# Recognizing an Acyl Carrier Protein: A Nanobody Case Study

The target is the acyl carrier protein from *Hyphomicrobium*, possibly one domain of a longer sequence. Proteins of this family carry growing acyl chains during fatty acid synthesis. The binder is a nanobody, a single antibody domain that reaches its target mainly through three loops, CDR1, CDR2 and CDR3. All structures and binding outcomes described here are computed, not measured.

Target sequence: MNPDVISVVIDKLRKLSPEKASDLTVTNAQFITLRSLDLDSLDTLQLAMDIEDALGMNIEIVNFPNTLTIAQLSEHLAEMKAGLRQPA

Starting nanobody: EVQLVESGGGLVRAGGSLRLSCAASLRTFSGSGILFGWFRQDPGKEREFVAAIFWSSGITSYPDSVKGRFTISKDNARNAVYLQMNNLKPEDTAVYYCAVEVEGSETPNGFDYWGQGTQVTVSS

Predicted complex (target, then binder):
């Protein structure tokens, strides 16, 4: 996994919702799901846009499942950035 | 040092409920980044994450396997965490461990301190 991706995700989460994400770290991200941060729909969209800008990629919001941990989400984003998922 | 003692395990029929307790014998938990967790392990299998709670914020996290059935809670005054397990299934049978990550940085595999475990057995 690209360690820059997980750090970007955590950074954007801390800026978006500091009360909910201030205790989030690279180590504990493997246990914390996106759902547990209880972001509303607008915050989730803003998060996706902030990550798109930081990583230079397109993210469909439907591919942002809230059941993934922050670590799993970051791994998924790293795979998409690397182009491992072939569009056909 | 931190010592964690689990209790509340036992034998229960499928569909039943149990409440596990984890008492922490330590100085007061202060500072941010303190995370309590419950894990479980069947013989011959890897340890499975079950629930976590941030000590300060009270934010909780669960995997899908226990969603809606298990609830982690805390009592800061008693330095304790709890796991309420409802609608138990035979596949929930395992040794359950309480764990804590303190200071949030030095242990690459997550939690710094672990309890001895308490057996939960769910009969069909």

Residues are numbered sequentially along each chain, not by an antibody scheme. The target's site combines helix residues, among them K20, T27, N28, F31, R35, S36 and L37, with loop residues such as D23, L24, T25, V26, I32 and T33. It is a mixed surface: greasy patches at L24, V26, F31, I32 and L37, an acidic spot at D23, basic ones at K20 and R35, and polar groups between them. In the starting model the nanobody has no settled position on the target, so its side chains cannot be assigned dependable contacts. This design is the first reference.

## CDR1, CDR2 and the Tip of CDR3

The first mutant is S32I/F54H/S57P/I59V, with one substitution in CDR1 and three in CDR2. None of the old residues has a dependable contact in the reference. The mutant is predicted to grip the target less firmly than the reference, which is kept. Its own pose is also unsettled, so contacts do not explain the result. Exchanging F54 for the more polar histidine may cost greasy surface, but four changes arrive together.

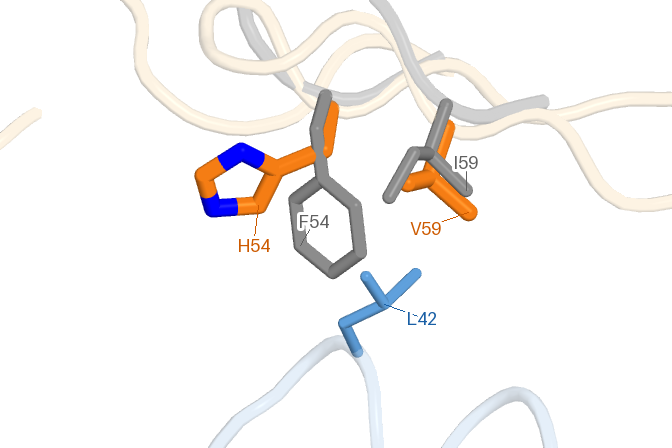
Close-up of F54H and I59V near the target's L42, with the old side chains gray, the new ones orange and the target blue; the old binder is laid onto the new pose. Each close-up shows one of several predicted models, with close polar atoms joined by dashes; some don't hold up in repeat predictions, and the text doesn't count them.

The next mutant, I59Y/S61T/P108V/G110I, enlarges two CDR2 side chains and alters two CDR3 positions. Again the old residues have no reliable partners. The predicted binding verdict is unfavorable, and the reference stays. No clear contacts emerge, and the effects of the four substitutions cannot be separated. One possible cost is the loss of P108 and G110, since proline and glycine strongly influence how a loop bends.

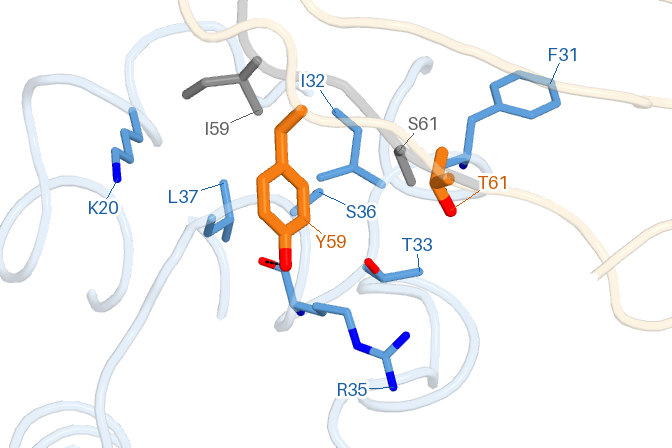
Close-up of I59Y and S61T with the target's K20, F31, I32, T33, R35, S36 and L37.

F54W/I59R/S61P/P108Q follows. It puts a larger aromatic at 54, a positive charge at 59, a proline at 61 and a polar side chain at 108, all at positions without assigned contacts. The modelled complex appears less stable than the reference, which is retained. The new pose is no clearer. Arginine in place of greasy I59 may be unwelcome on a surface that already has basic residues, though this mutant cannot isolate it.

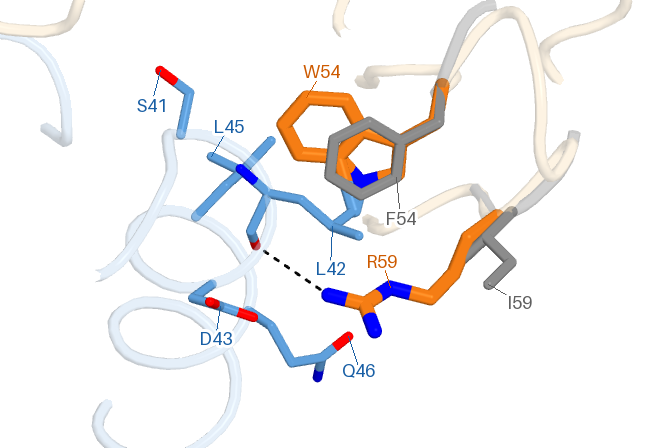
Close-up of F54W and I59R with the target's S41, L42, D43, L45 and Q46, the old binder laid onto the new pose.

In S57G/I59V/T107N/F111R, CDR2 loses some side-chain bulk while CDR3 exchanges a threonine for asparagine and an aromatic for a positive charge. The old residues still lack identifiable contacts. This mutant is expected to hold the target less firmly than the reference, so none of its substitutions is carried forward. The contacts remain unresolved; losing the aromatic surface of F111 is one plausible contributor among four.

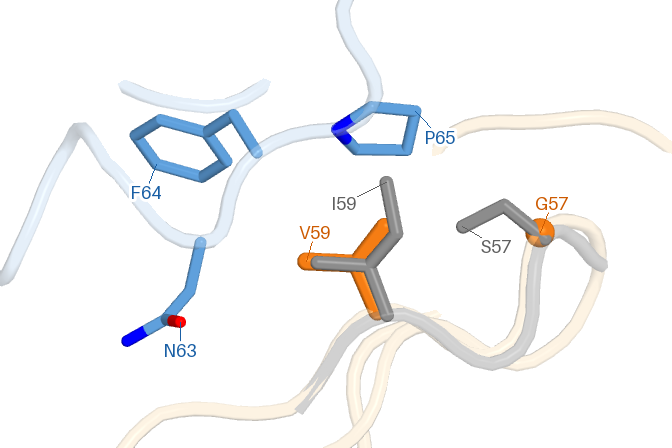
Close-up of S57G and I59V with the target's N63, F64 and P65, the old binder laid onto the new pose.

## The Middle of CDR2

T60L is a single substitution, exchanging a small polar CDR2 side chain for a larger greasy one. T60 has no dependable contact beforehand. The predicted verdict is unfavorable, and T60 remains in the reference. L60 has no dependable contact either, so the model offers no structural reason.

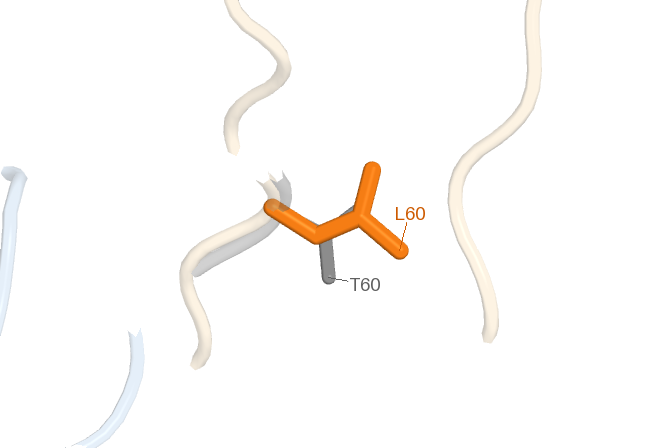
Close-up of T60L, with no target residue near enough to be drawn.

S56Y, also in CDR2, replaces a small hydroxyl-bearing side chain with a bulky aromatic one that keeps a hydroxyl. S56 has no assigned partner in the reference. The complex is modelled as less stable than the reference, and S56 is kept. With the pose still unsettled, excess size is only a possible explanation.

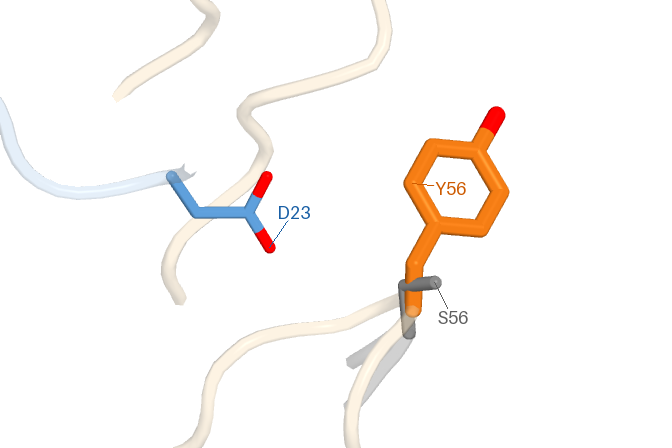
Close-up of S56Y with the target's D23.

## CDR2 and CDR3 in Combination

S32F/S61N/P108V/F111Y touches all three loops: a large aromatic enters CDR1, a longer polar side chain enters CDR2, and CDR3 loses a proline while gaining a hydroxyl on its aromatic. No old contact can be named. The mutant is predicted to grip the target less firmly, leaving the reference unchanged. Nothing in the unresolved pose shows which substitution matters.

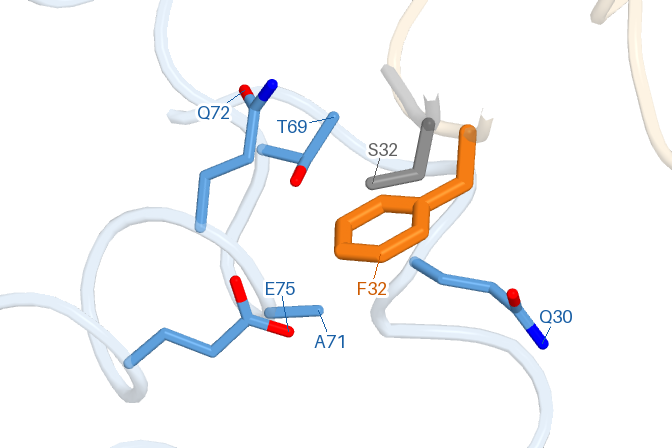
Close-up of S32F with the target's Q30, T69, A71, Q72 and E75, the old binder laid onto the new pose.

F54D/E103T/G104S/S105R places an acid in CDR2 and rewrites three neighboring residues in CDR3. Here too, the old side chains have no settled contacts. The computed binding verdict is unfavorable, and the reference stands. The new contacts are equally uncertain. Replacing aromatic F54 with a charged residue may remove useful greasy surface, but the CDR3 changes could be just as important.

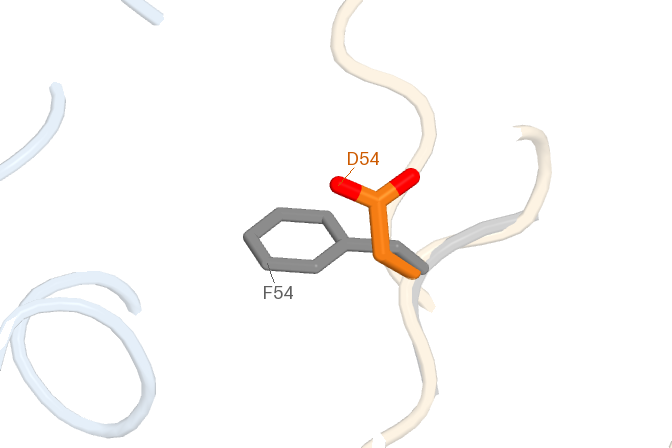
Close-up of F54D, the old binder laid onto the new pose, with no target residue near enough to be drawn.

F54Y tests position 54 alone, keeping the aromatic ring and adding a hydroxyl. F54 has no dependable contact beforehand. The predicted complex appears less stable than the reference, so phenylalanine remains. Y54 gains no identifiable partner; the added polarity may be unhelpful, but the model does not show why.

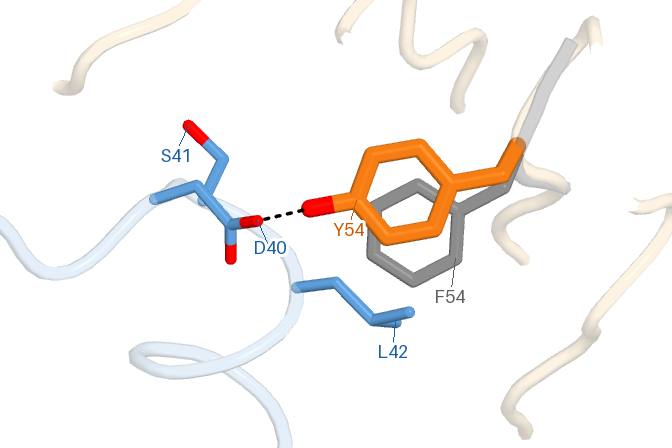
Close-up of F54Y with the target's D40, S41 and L42, the old binder laid onto the new pose.

S57D gives CDR2 a negative charge in place of a small neutral side chain, again at a position with no assigned contact. It is predicted to bind less firmly than the reference, which keeps S57. D57 makes no dependable contact that would explain this. Charge repulsion from an acidic part of the target is possible, but unproven.

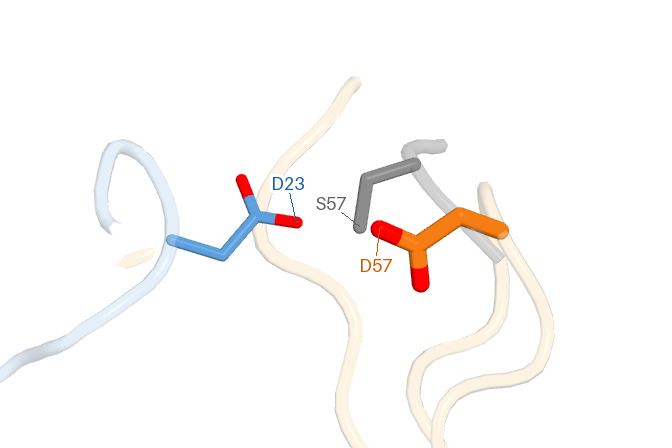
Close-up of S57D with the target's D23.

F54L/S57D/N109Q/F111Y combines two CDR2 substitutions with two in CDR3. It trades an aromatic for a smaller greasy residue, adds an acid, lengthens an amide side chain and adds a hydroxyl. The old residues have no reliable contacts. The predicted verdict is unfavorable, and the reference persists. S57D also fares worse alone, so it may contribute here, but the unsettled pose leaves the other three unresolved.

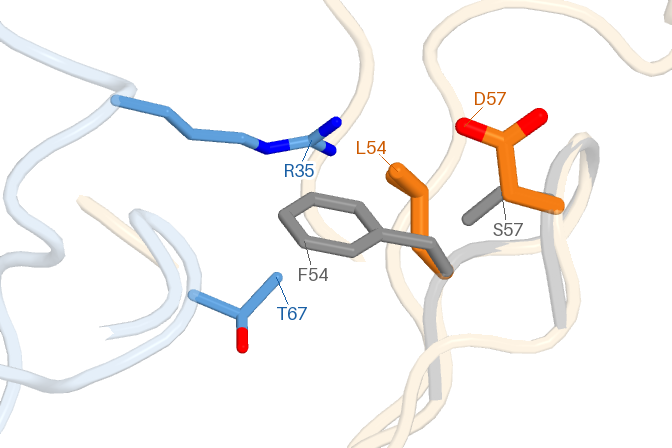
Close-up of F54L and S57D with the target's R35 and T67, the old binder laid onto the new pose.

## The Start of CDR3

E103I replaces a negatively charged side chain with a greasy, uncharged one. E103 has no dependable contact in the reference. The modelled complex appears far more stable than the reference, and E103I is carried forward. The nanobody now has a defined pose, with I103 resting against the target's D23 and T25. Removing a negative charge near acidic D23 while adding greasy surface probably helps.

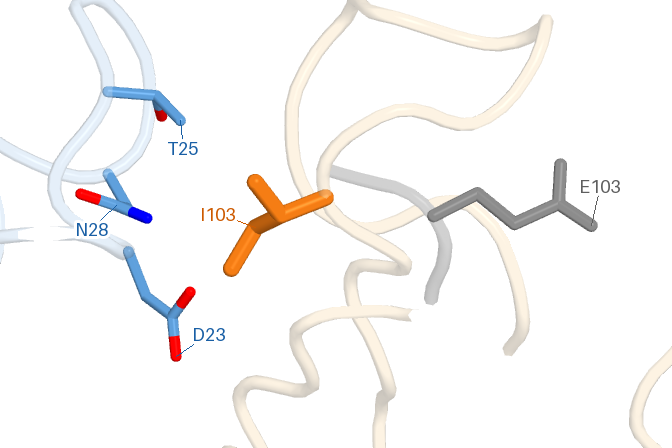
Close-up of E103I with the target's D23, T25 and N28.

## CDR2 at T60 and I59

T60I, built on the new reference, exchanges a polar side chain for a branched greasy one. T60 only grazes the target's S36. The mutant is predicted to grip about as firmly as the reference, and the substitution is not carried forward. I60 still only grazes S36, although the binder's F54 now also lies against the target's L24. The slight contact at 60 may explain why its chemistry matters little here.

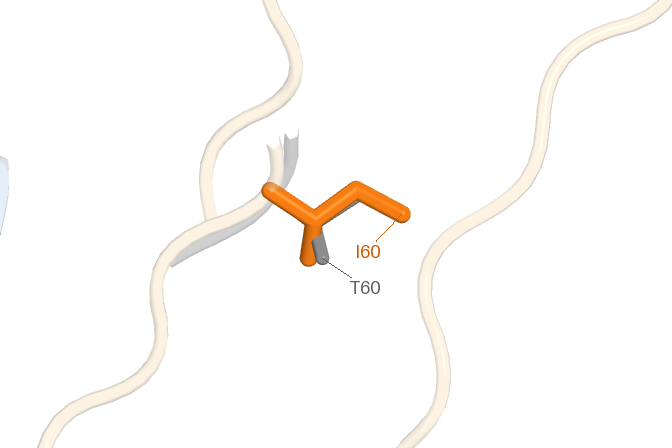
Close-up of T60I, with no target residue near enough to be drawn.

I59Q changes a greasy CDR2 residue to a polar one. In the reference, I59 nestles against the target's K20, S36 and L37. The predicted verdict is strongly unfavorable, and I59 is retained. The defined pose disappears, leaving Q59 without a dependable contact. Polar glutamine is probably a poor substitute for isoleucine's greasy surface.

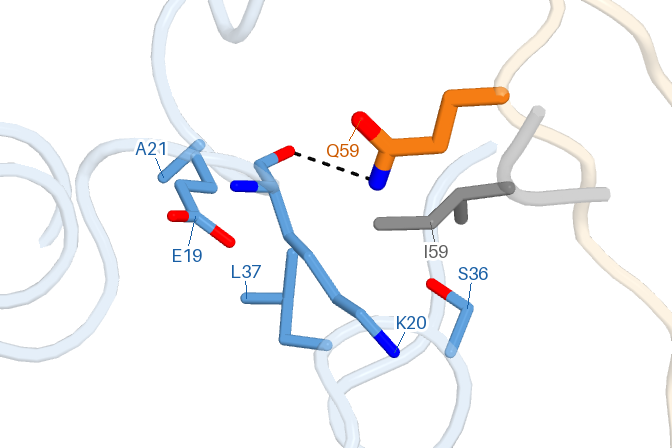
Close-up of I59Q with the target's E19, K20, A21, S36 and L37.

## E101 and the Three Loops Together

E101T shortens a CDR3 side chain and removes its charge. In the reference, E101 hydrogen-bonds to the target's T25, T27 and N28 and also rests against N28. The mutant complex appears far less stable in the model, so E101 stays. T101 has no dependable contacts. Threonine can still hydrogen-bond, but it is shorter and uncharged, and probably cannot replace glutamate's several polar contacts.

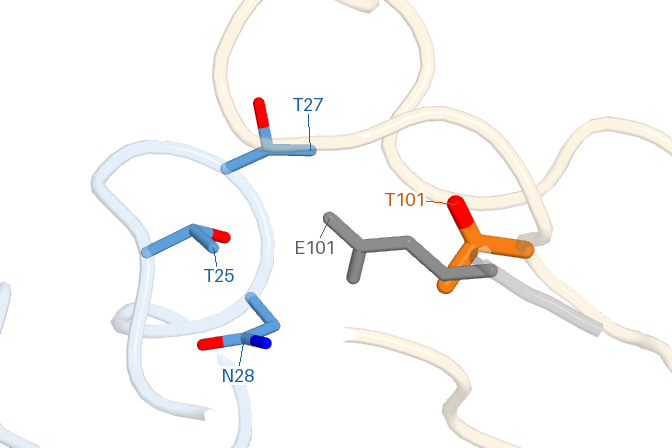
Close-up of E101T with the target's T25, T27 and N28.

I34L/I59P/S61P/E101V spans all three loops. In the reference, I34 makes slight contact with the target's D23, and I59 covers K20, S36 and L37. S61 hydrogen-bonds through its side chain to the backbone of F31 and T33 and sits against I32, while E101 holds T25, T27 and N28. The mutant is predicted to grip far less firmly, and the reference is unchanged. None of the four new residues has a dependable contact. Proline at 61 and valine at 101 lack the polar side-chain groups they replace, a likely but not isolated cost.

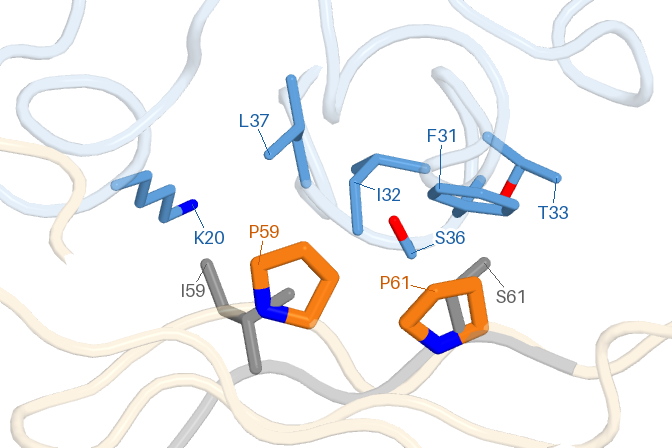
Close-up of I59P and S61P with the target's K20, F31, I32, T33, S36 and L37, the mutant laid onto the earlier pose.

L35F/F54L/N109Y/G110H also spans the three loops. In the reference, L35 rests on the target's N28, F54 lies against D23, N28 and I32, and N109 and G110 only brush T27. The predicted verdict is favorable, a plain improvement, and all four substitutions join E103I in the new reference. F35 still rests on N28, L54 now meets D23, L24 and I32, and H110 still only brushes T27. Y109 covers V26, while its backbone hydrogen-bonds to T27 and Q30. Elsewhere, I34 now rests against D23, and S56 hydrogen-bonds to D23 through both backbone and side chain. In exchange, E101 loses its bond to T27 and its packing on N28, and I103 no longer rests on D23. The larger aromatic surface at 109 may help, but no single substitution can claim the gain.

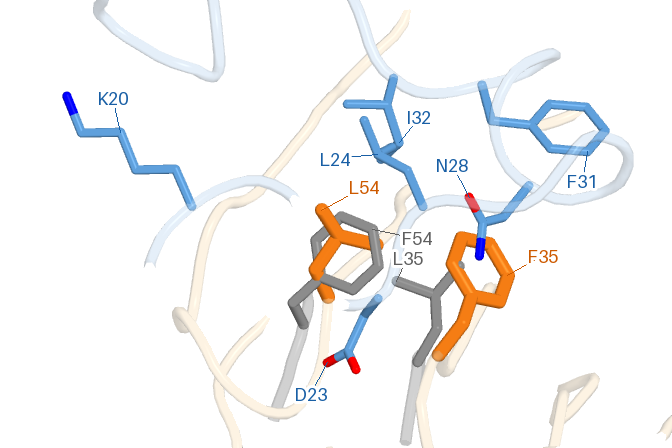
Close-up of L35F and F54L with the target's K20, D23, L24, N28, F31 and I32.

## The Assembled Interface

The best design overall carries L35F, F54L, E103I, N109Y and G110H. It is predicted to bind far better than the starting nanobody, though confidence in its modelled interface is only moderate.

Final nanobody: EVQLVESGGGLVRAGGSLRLSCAASLRTFSGSGIFFGWFRQDPGKEREFVAAILWSSGITSYPDSVKGRFTISKDNARNAVYLQMNNLKPEDTAVYYCAVEVIGSETPYHFDYWGQGTQVTVSS

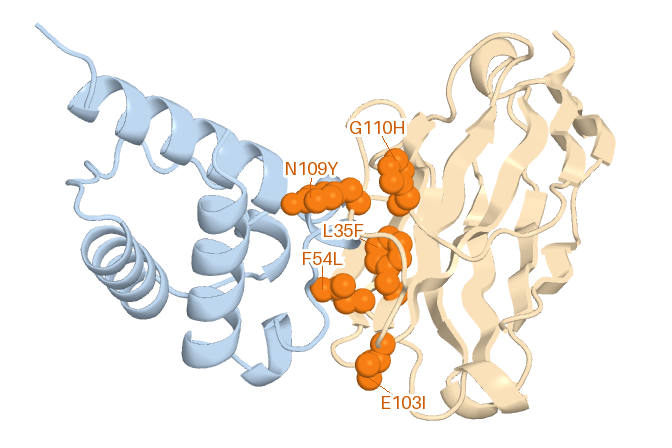
The whole final complex, with the target pale blue, the binder pale orange, and the side chains that differ from the start shown as orange spheres.

## What This Target Wants from a Binder

The predictions favor a greasy side chain at binder position 59, where isoleucine covers the target's K20, S36 and L37. Glutamine alone is strongly disfavored there; valine, tyrosine, arginine and proline also appear in weaker mutants, but always in company. Position 101 favors glutamate, which reaches T25 and N28 in the final model. Threonine alone fares far worse, and valine does so in combination.

At 103, the predictions favor isoleucine over glutamate. Threonine appears only in a weaker combination, and I103's contact with D23 does not persist in the final model, so its exact role is uncertain. Around D23, small S56 supplies hydrogen bonds, and the bulkier S56Y is disfavored. S61 is worth keeping for its bond to the backbone of F31, although its replacements were never tested alone.

Position 54 calls for caution. Leucine meets D23, L24 and I32 in the best design but also occurs in a weaker combination, while tyrosine alone is disfavored. Aromatic residues at 35 and 109 suit the final model, yet their separate contributions are unknown. F111 lies against T27 and F31, and mutants that change it fare worse, always alongside other substitutions.

The main things to avoid are a polar residue at 59, loss of glutamate at 101 and an added acid at 57. S57 lies beside K20 in the final model, yet S57D is disfavored in the starting design, so a nearby opposite charge is no guarantee of improvement. The binder's K67 also lies near the target's R35, a pairing of like charges that further positive charge could worsen.